# Swap by Swap: A Minibinder Against tRNA_anti-like

The target is tRNA_anti-like, a protein from Bacteroidota whose sequence here may be a single domain.

Target sequence: MKYILSLVLLCSFSFSRAQQSVKLEDIASHVGDSVTVTGKVYGMKYFESAKAAPTLINIGAAYPNQLLTVVIYGEDRKRLELDPEKTFADADLSVTGKVELFKGKPQIVVTNKSQLSVLPAKKD

Starting minibinder, 67 residues: MKKYSREELYKEAKKLLKDFSEKELDEVLNKDPPFYYWLLEYLYPDFEEEEIKILFNFFKELVKENQ

Predicted structure:
């Protein structure tokens, strides 16, 4: 019985893909992959009155030149008690998640706090 | 798919005005329609393309009325 637990521990080392760092400029070639990517926030807006109530975070450039959109839907924002406008102000955002296409543009939908981290902004 | 009536789409357009600043509303009539279609698809991901078009037309009308 103890040997079954040891086999499970060995299999846990095969999950390195969620920690794979990808360059922001390469994000479009990783559609379908789970990646970690970091970039500067160029725009962030919460559409509280809209049906999905999303928070949209544009990474790498402002619309229409953004390289990635990070999406937090209102249900997840409330459930996770996120305050993205305060947490990510003036910072680089690191996001982990599946790269998807939405209407031909790369996005990552965030549903867990563990998908997000903040890096020190501005390295001189 | 006919999920939403024109009346419901108009109501959503009215609610959406609250999320836009006066500067942003000024831009709606003078800016690139593809940006707003892209945006509305995020805001209403379960709306059909025709419902998005109707919503945007109502939104533009409401912006004009506030000019």
């Amino acid at each position: 019985m103890k040997y079954i637990l040891s086999l499970v521990l060995l299999c846990s080392f095969s999950f390195s893909r969620a920690q794979q760092s990808v360059k922001l400029e390469d994000i479009a070639s990783h559609v379908g992959d789970s990646v970690t990517v970091t970039g500067k926030v160029y725009g962030m807006k919460y559409f509280e009155s809209a049906k999905a109530a999303p928070t949209l975070i544009n990474i790498g450039a402002a619309y229409p030149n953004q390289l990635l959109t990070v999406v937090i839907y209102g249900e997840d924002r409330k459930r996770l008690e996120l305050d993205p406008e305060k947490t990510f102000a003036d910072a680089d955002l690191s996001v982990t998640g599946k790269v998807e296409l939405f209407k031909g543009k790369p996005q990552i939908v965030v549903t867990n706090k563990s998908q997000l981290s903040v890096l020190p902004a501005k390295k001189d | 798919m006919k999920k939403y009536s024109r009346e419901e789409l108009y109501k959503e357009a009215k609610k959406l005005l609250k999320d836009f600043s006066e500067k942003e509303l000024d831009e709606v009539l003078n800016k690139d329609p593809p940006f707003y279609y892209w945006l509305l698809e995020y805001l209403y991901p379960d709306f059909e393309e025709e419902e998005i078009k109707i919503l945007f037309n109502f939104f533009k009308e409401l912006v004009k009325e506030n000019q």

Every structure and every effect below is computed by a structure prediction model, not measured, and may not reflect real binding.

## 1. E24→F

The starting design is the first working design. What happens when E24, on the binder's helix 2, becomes phenylalanine?

Result: the swap is predicted to be strongly deleterious, so E24 stays. In the working design, E24 lies against the target's K45 and forms a salt bridge with it. The variant has no dependable predicted placement, so any contacts of F24 are unknown. A likely reason is charge: phenylalanine has none to offer a lysine.

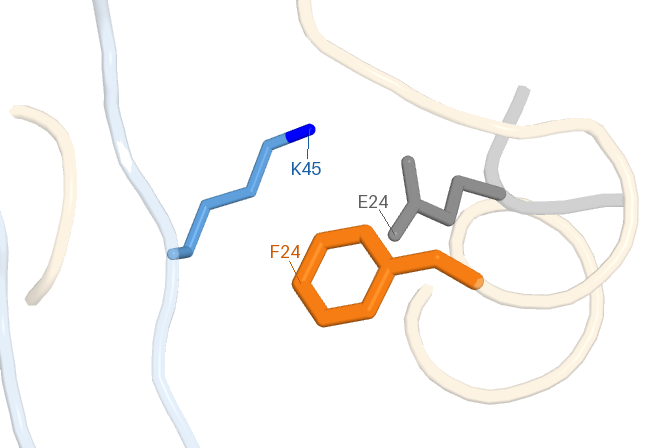
Close-up of E24→F near target residue K45, with the old side chain in gray, the new one in orange and the target in blue. Dashes in these pictures mark polar contacts in a single prediction; the text counts only contacts that most of the models share.

## 2. E24→S

What if the same glutamate becomes serine, which is small and polar?

Result: this variant, too, is predicted to be strongly deleterious, and the working design is unchanged. Again the salt bridge to the target's K45 is at stake, and again the model settles on no trustworthy pose. Serine is polar but uncharged, so it probably cannot replace glutamate's attraction to lysine.

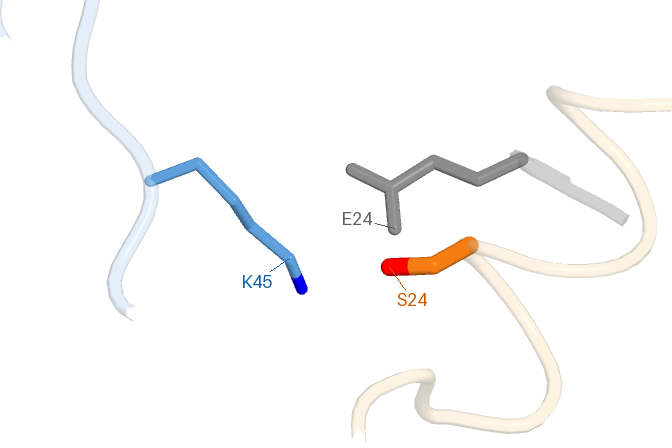
Close-up of E24→S near target residue K45.

## 3. L43→V

Position 43 is on helix 3. What does trimming its leucine to valine do?

Result: the swap is predicted to be beneficial, and V43 joins the working design. L43 packs against F47, A50 and P54 of the target and pairs backbone to backbone with A52. V43 keeps only F47 and P54. The binder also shifts: its L16 now meets F47 and its Y36 meets K45, while Y42 loses V71 and a hydrogen bond to Q107. Valine is still nonpolar, which suits F47 and P54, but the contacts alone don't show why the smaller side chain does better.

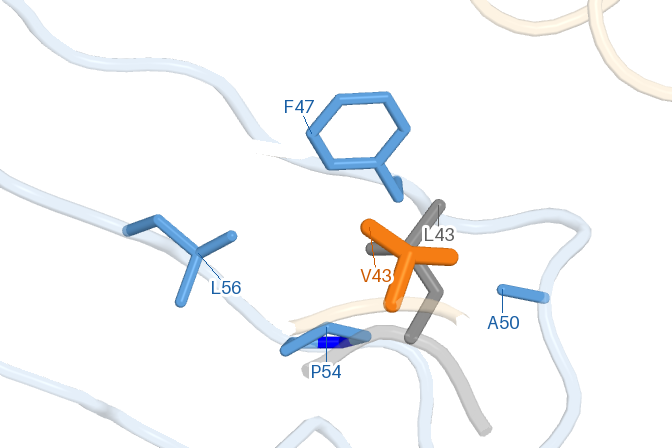
Close-up of L43→V with target residues F47, A50, P54 and L56.

## 4. F35→M with L40→R

Both positions are on helix 3. Can they take a flexible methionine and a charged arginine together?

Result: the pair is predicted to be strongly deleterious and is dropped. In the working design, F35 only grazes the target's N58, and L40 only grazes F47. The variant has no reliable pose, so its new contacts can't be read. Such slight contacts don't explain so large a loss, and the pair doesn't show which swap matters more.

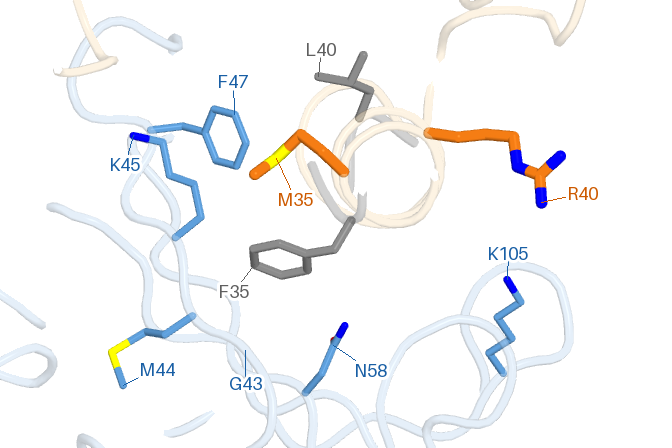
Close-up of F35→M and L40→R, laid onto the earlier design's pose, with target residues G43, M44, K45, F47, N58 and K105.

## 5. W38→V with Y42→N

What if two large aromatic side chains on helix 3 are both replaced by smaller ones?

Result: the variant is predicted to be deleterious, so W38 and Y42 remain. W38 packs on the target's Y63, which V38 hardly reaches. Y42 covers L56, T69 and F102 and hydrogen-bonds to T69; N42 keeps only F102. Binder residues Y4 and E12 gain contacts with K51, but E24, Y36 and L39 all come away from K45. The smaller side chains probably cover too little of this surface, though the two effects can't be separated.

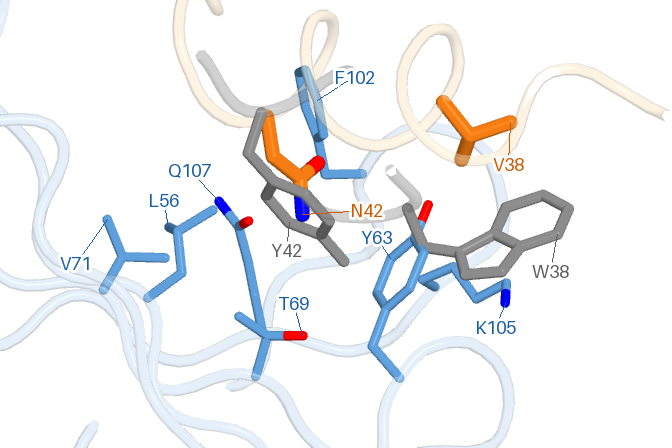
Close-up of W38→V and Y42→N with target residues L56, Y63, T69, V71, F102, K105 and Q107.

## 6. D19→E with E41→Q

D19 is on helix 1 and E41 on helix 3. What follows from lengthening one acid and neutralizing the other?

Result: together they are predicted to be strongly deleterious, and neither is kept. D19 is a busy residue: its backbone hydrogen-bonds to the target's K45, and its side chain hydrogen-bonds to S49 and packs on F47, E48 and S49. E41 rests on F102 and K103. No confident placement emerges for the variant. Glutamate's extra length may not suit the D19 site, but the pairing leaves that open.

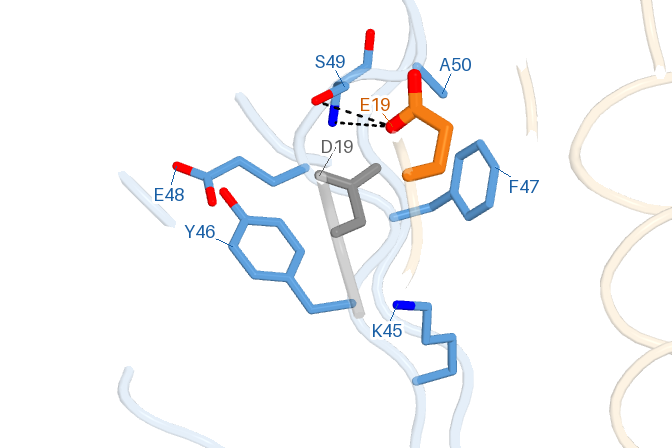
Close-up of D19→E with target residues K45, Y46, F47, E48, S49 and A50.

## 7. E24→L

Back on helix 2, can leucine, greasy but not aromatic, stand in for E24?

Result: it is predicted to be strongly deleterious, and E24 is retained. The salt bridge to the target's K45 has no counterpart in leucine, and the model finds no dependable pose. Phenylalanine, serine and leucine differ in size and polarity but all lack a negative charge, which is the simplest shared explanation.

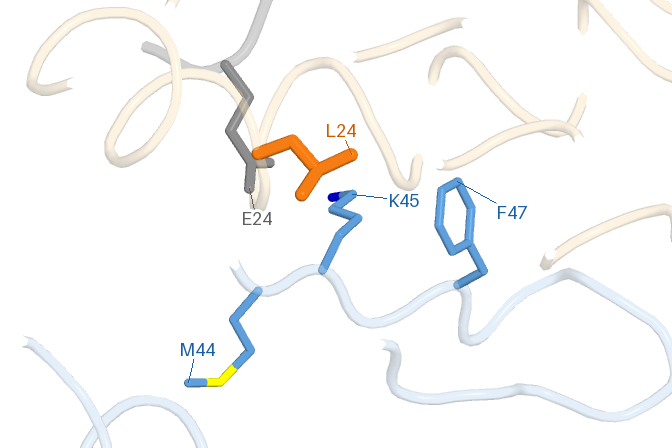
Close-up of E24→L, laid onto the earlier design's pose, with target residues M44, K45 and F47.

## 8. L16→R with E41→K

What if two positive charges are brought in, one on helix 1 and one on helix 3?

Result: the variant is predicted to be strongly deleterious and goes no further. L16 packs on the target's F47, while E41 lies against F102 and K103. With no trustworthy pose, the new contacts are unknown. One plausible problem is a lysine at 41 facing the target's K103, like charge against like, but L16→R could equally be to blame.

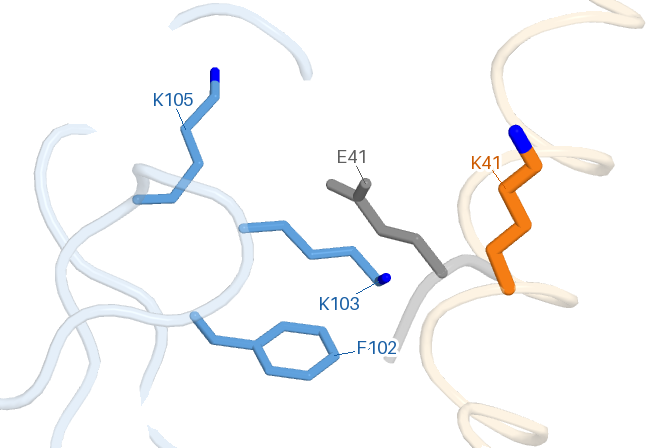
Close-up of E41→K with target residues F102, K103 and K105.

## 9. W38→Q with E41→Q

Now both helix 3 positions become glutamine. How does the working design respond?

Result: the pair is predicted to be strongly beneficial, and both swaps are carried forward. W38 packs on the target's Y63; Q38 packs on Y63 and L56 and adds hydrogen bonds to N58 and T69. Q41 keeps E41's contacts with F102 and K103. The pose shifts, with F20 gaining S49 and A50, E24 gaining a hydrogen bond to S49, and D19 losing K45 and F47. Glutamine's ability to hydrogen-bond probably suits the polar N58 and T69, but neither swap is tested alone.

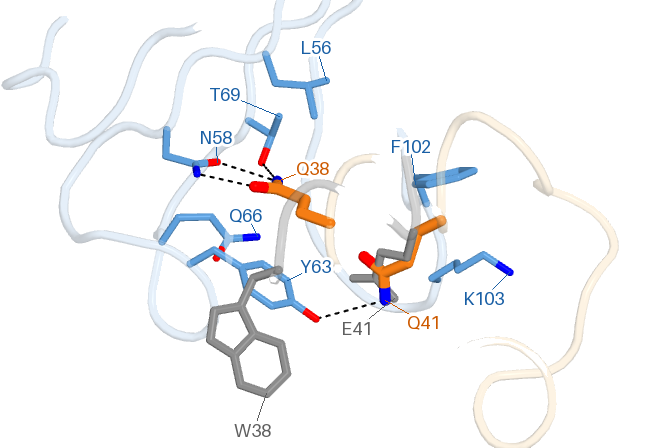
Close-up of W38→Q and E41→Q with target residues L56, N58, Y63, Q66, T69, F102 and K103.

## 10. Q38→N with V43→E

What if Q38 is shortened to asparagine while V43, also on helix 3, becomes an acid?

Result: the variant is predicted to be deleterious, so Q38 and V43 stay. N38 still packs on the target's L56 and Y63 but loses the hydrogen bonds to N58 and T69. V43 only skims A50 and K51, whereas E43 packs on A50. Elsewhere, the binder's D32 gains a salt bridge with K45, while its E49 loses one with K103. The shorter side chain at 38 may cost those hydrogen bonds, yet the share due to E43 is unknown.

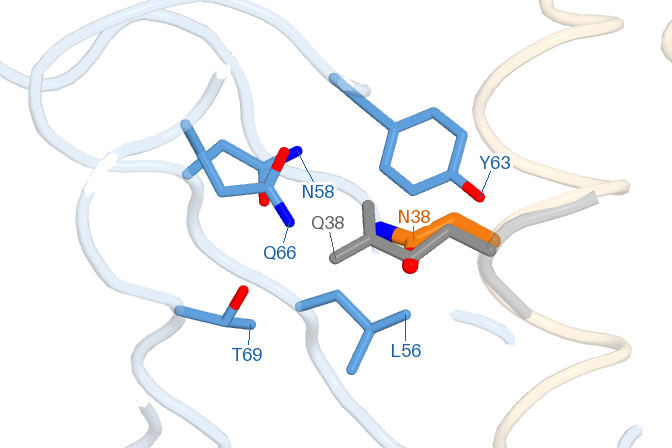
Close-up of Q38→N with target residues L56, N58, Y63, Q66 and T69.

## 11. Y37→F

This helix 3 swap removes a single hydroxyl group. Does that matter?

Result: it is predicted to be strongly deleterious, and Y37 is kept. Both tyrosine and phenylalanine pack on the target's Y63. The one listed loss is elsewhere, a salt bridge between the binder's E49 and K103. The hydroxyl evidently matters to the prediction, but these contacts don't explain why.

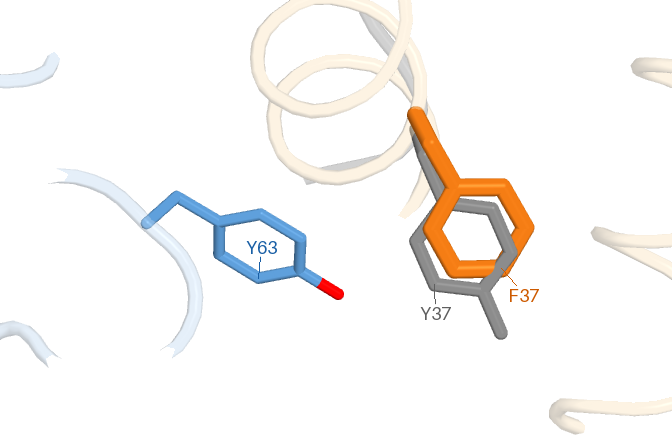
Close-up of Y37→F near target residue Y63.

## 12. Q41→N

Can asparagine do glutamine's job at position 41?

Result: the swap is predicted to be neutral, and the working design keeps Q41. Q41 packs on the target's F102 and K103; N41 gives up F102 but hydrogen-bonds to K103. Nearby, the backbone hydrogen bond to K103 passes from P45 to Y44, and E49 loses its salt bridge there. Both side chains are polar and uncharged, so the gains and losses may roughly cancel.

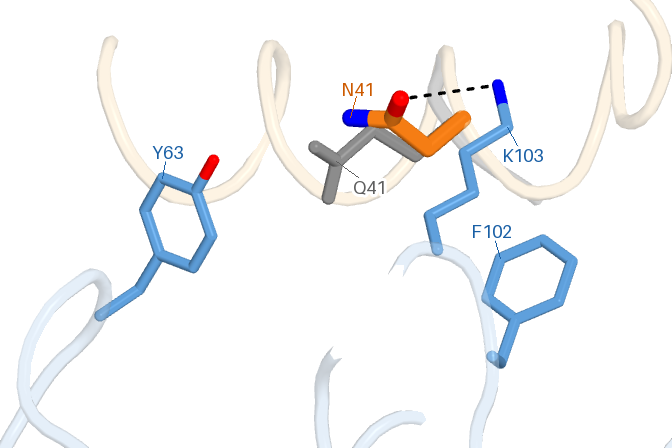
Close-up of Q41→N with target residues Y63, F102 and K103.

## 13. E24→N

After the earlier pose shift, E24 hydrogen-bonds to the target's S49. Would asparagine serve there?

Result: this variant is predicted to be strongly deleterious, and E24 remains. N24 makes no lasting contact with the target. F20 also loses S49 and A50, and E27 loses a salt bridge with K45, although D19 gains contact with S49. Asparagine is shorter than glutamate and uncharged, and either difference could be responsible.

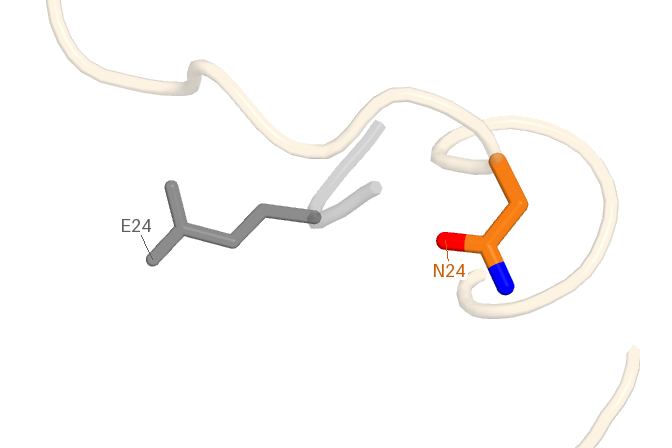
Close-up of E24→N, with the old binder laid onto the new pose and no target residue close enough to be drawn.

## 14. F35→Y

What does adding a hydroxyl group to F35, on helix 3, do?

Result: the swap is predicted to be beneficial, and Y35 enters the working design. F35 packs on the target's G43, M44, K45, F47 and L56; Y35 packs on Y63 instead. As the pose shifts, K15 reaches S49 and D19 regains its backbone hydrogen bond to K45 and its packing on F47. F20 loses S49 and A50, and E24 loses its hydrogen bond to S49. An aromatic ring suits Y63, but the gain may owe as much to the wider rearrangement.

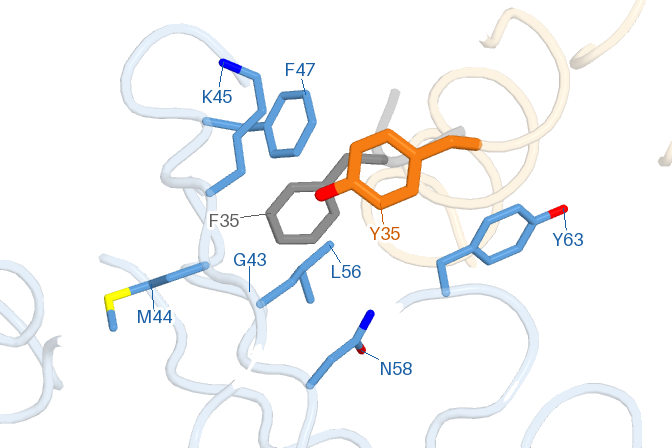
Close-up of F35→Y with target residues G43, M44, K45, F47, L56, N58 and Y63.

## 15. D19→E with Q41→E

What if D19 is lengthened while Q41 becomes an acid?

Result: the pair is predicted to be deleterious and is not adopted. D19 holds K45, F47, E48 and S49 of the target through packing and hydrogen bonds, but E19 scarcely touches S49. E41 gains a hydrogen bond to Y63 and still packs on K103. E24 exchanges its salt bridge with K45 for a hydrogen bond to S49. The charge at 19 is unchanged, so the added length is the likelier problem there, with E41's part unresolved.

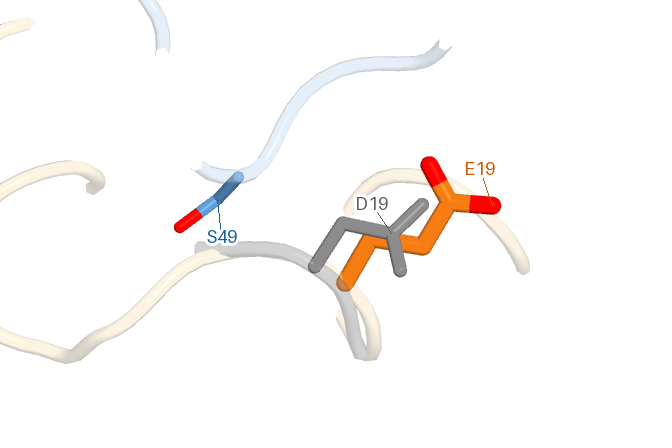
Close-up of D19→E, with the old binder laid onto the new pose, near target residue S49.

## 16. D19→Y with Y44→E

Finally, D19 becomes tyrosine, and Y44, in the loop after helix 3, becomes glutamate. Does the working design tolerate this?

Result: the variant is predicted to be strongly deleterious, and the working design stands. Y19 keeps only S49, through packing and a backbone hydrogen bond. Y44 packs on the target's A50, while E44 barely meets K103. Tyrosine is bulky and uncharged, so it probably cannot replace the compact acid, though Y44→E may contribute.

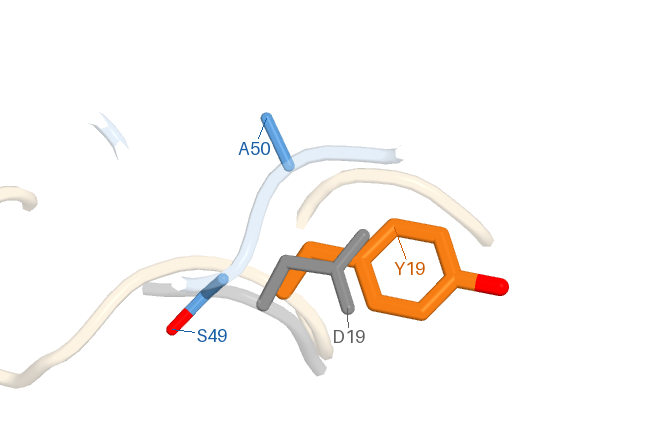
Close-up of D19→Y, with the old binder laid onto the new pose, with target residues S49 and A50.

## The overall best

The best design is the variant from trial 14, which carries L43→V, W38→Q, E41→Q and F35→Y. Against the starting design, the combined change is predicted to be strongly beneficial.

Final sequence: MKKYSREELYKEAKKLLKDFSEKELDEVLNKDPPYYYQLLQYVYPDFEEEEIKILFNFFKELVKENQ

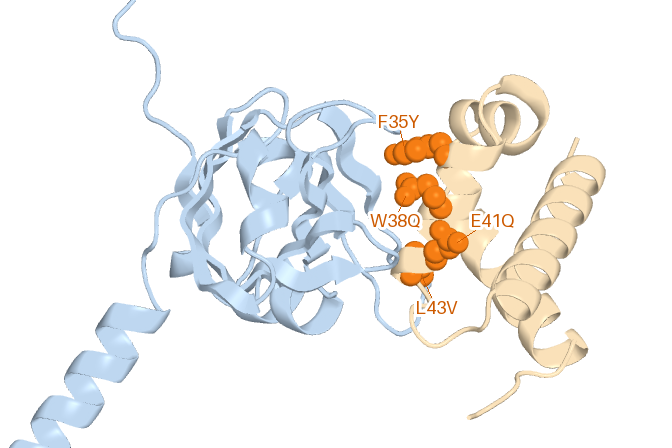
The whole final complex, with the target in pale blue, the binder in pale orange and the side chains that differ from the start as orange spheres.

## What this target wants from a binder

The predictions favor an acid facing the target's K45. Glutamate at 24 is the clearest case, since phenylalanine, serine, leucine and asparagine each fail there alone. They also favor a compact aspartate at 19, beside F47 to S49; glutamate and tyrosine do worse, though only in pairs.

Along helix 3, they favor tyrosine at 35 and 37 near Y63, and a small nonpolar valine at 43 against F47 and P54. Glutamine at 38 looks best near L56, N58, Y63 and T69, and tyrosine at 42 suits L56, T69 and F102, but the evidence for both comes from paired swaps. Position 41, by K103, accepts glutamine or asparagine equally well.

What to avoid is losing the acid at 24, lengthening or replacing the one at 19, or removing the hydroxyl at 37. More tentatively, because each was tested only in a pair, it also seems wise to avoid arginine at 16 or 40 and lysine at 41.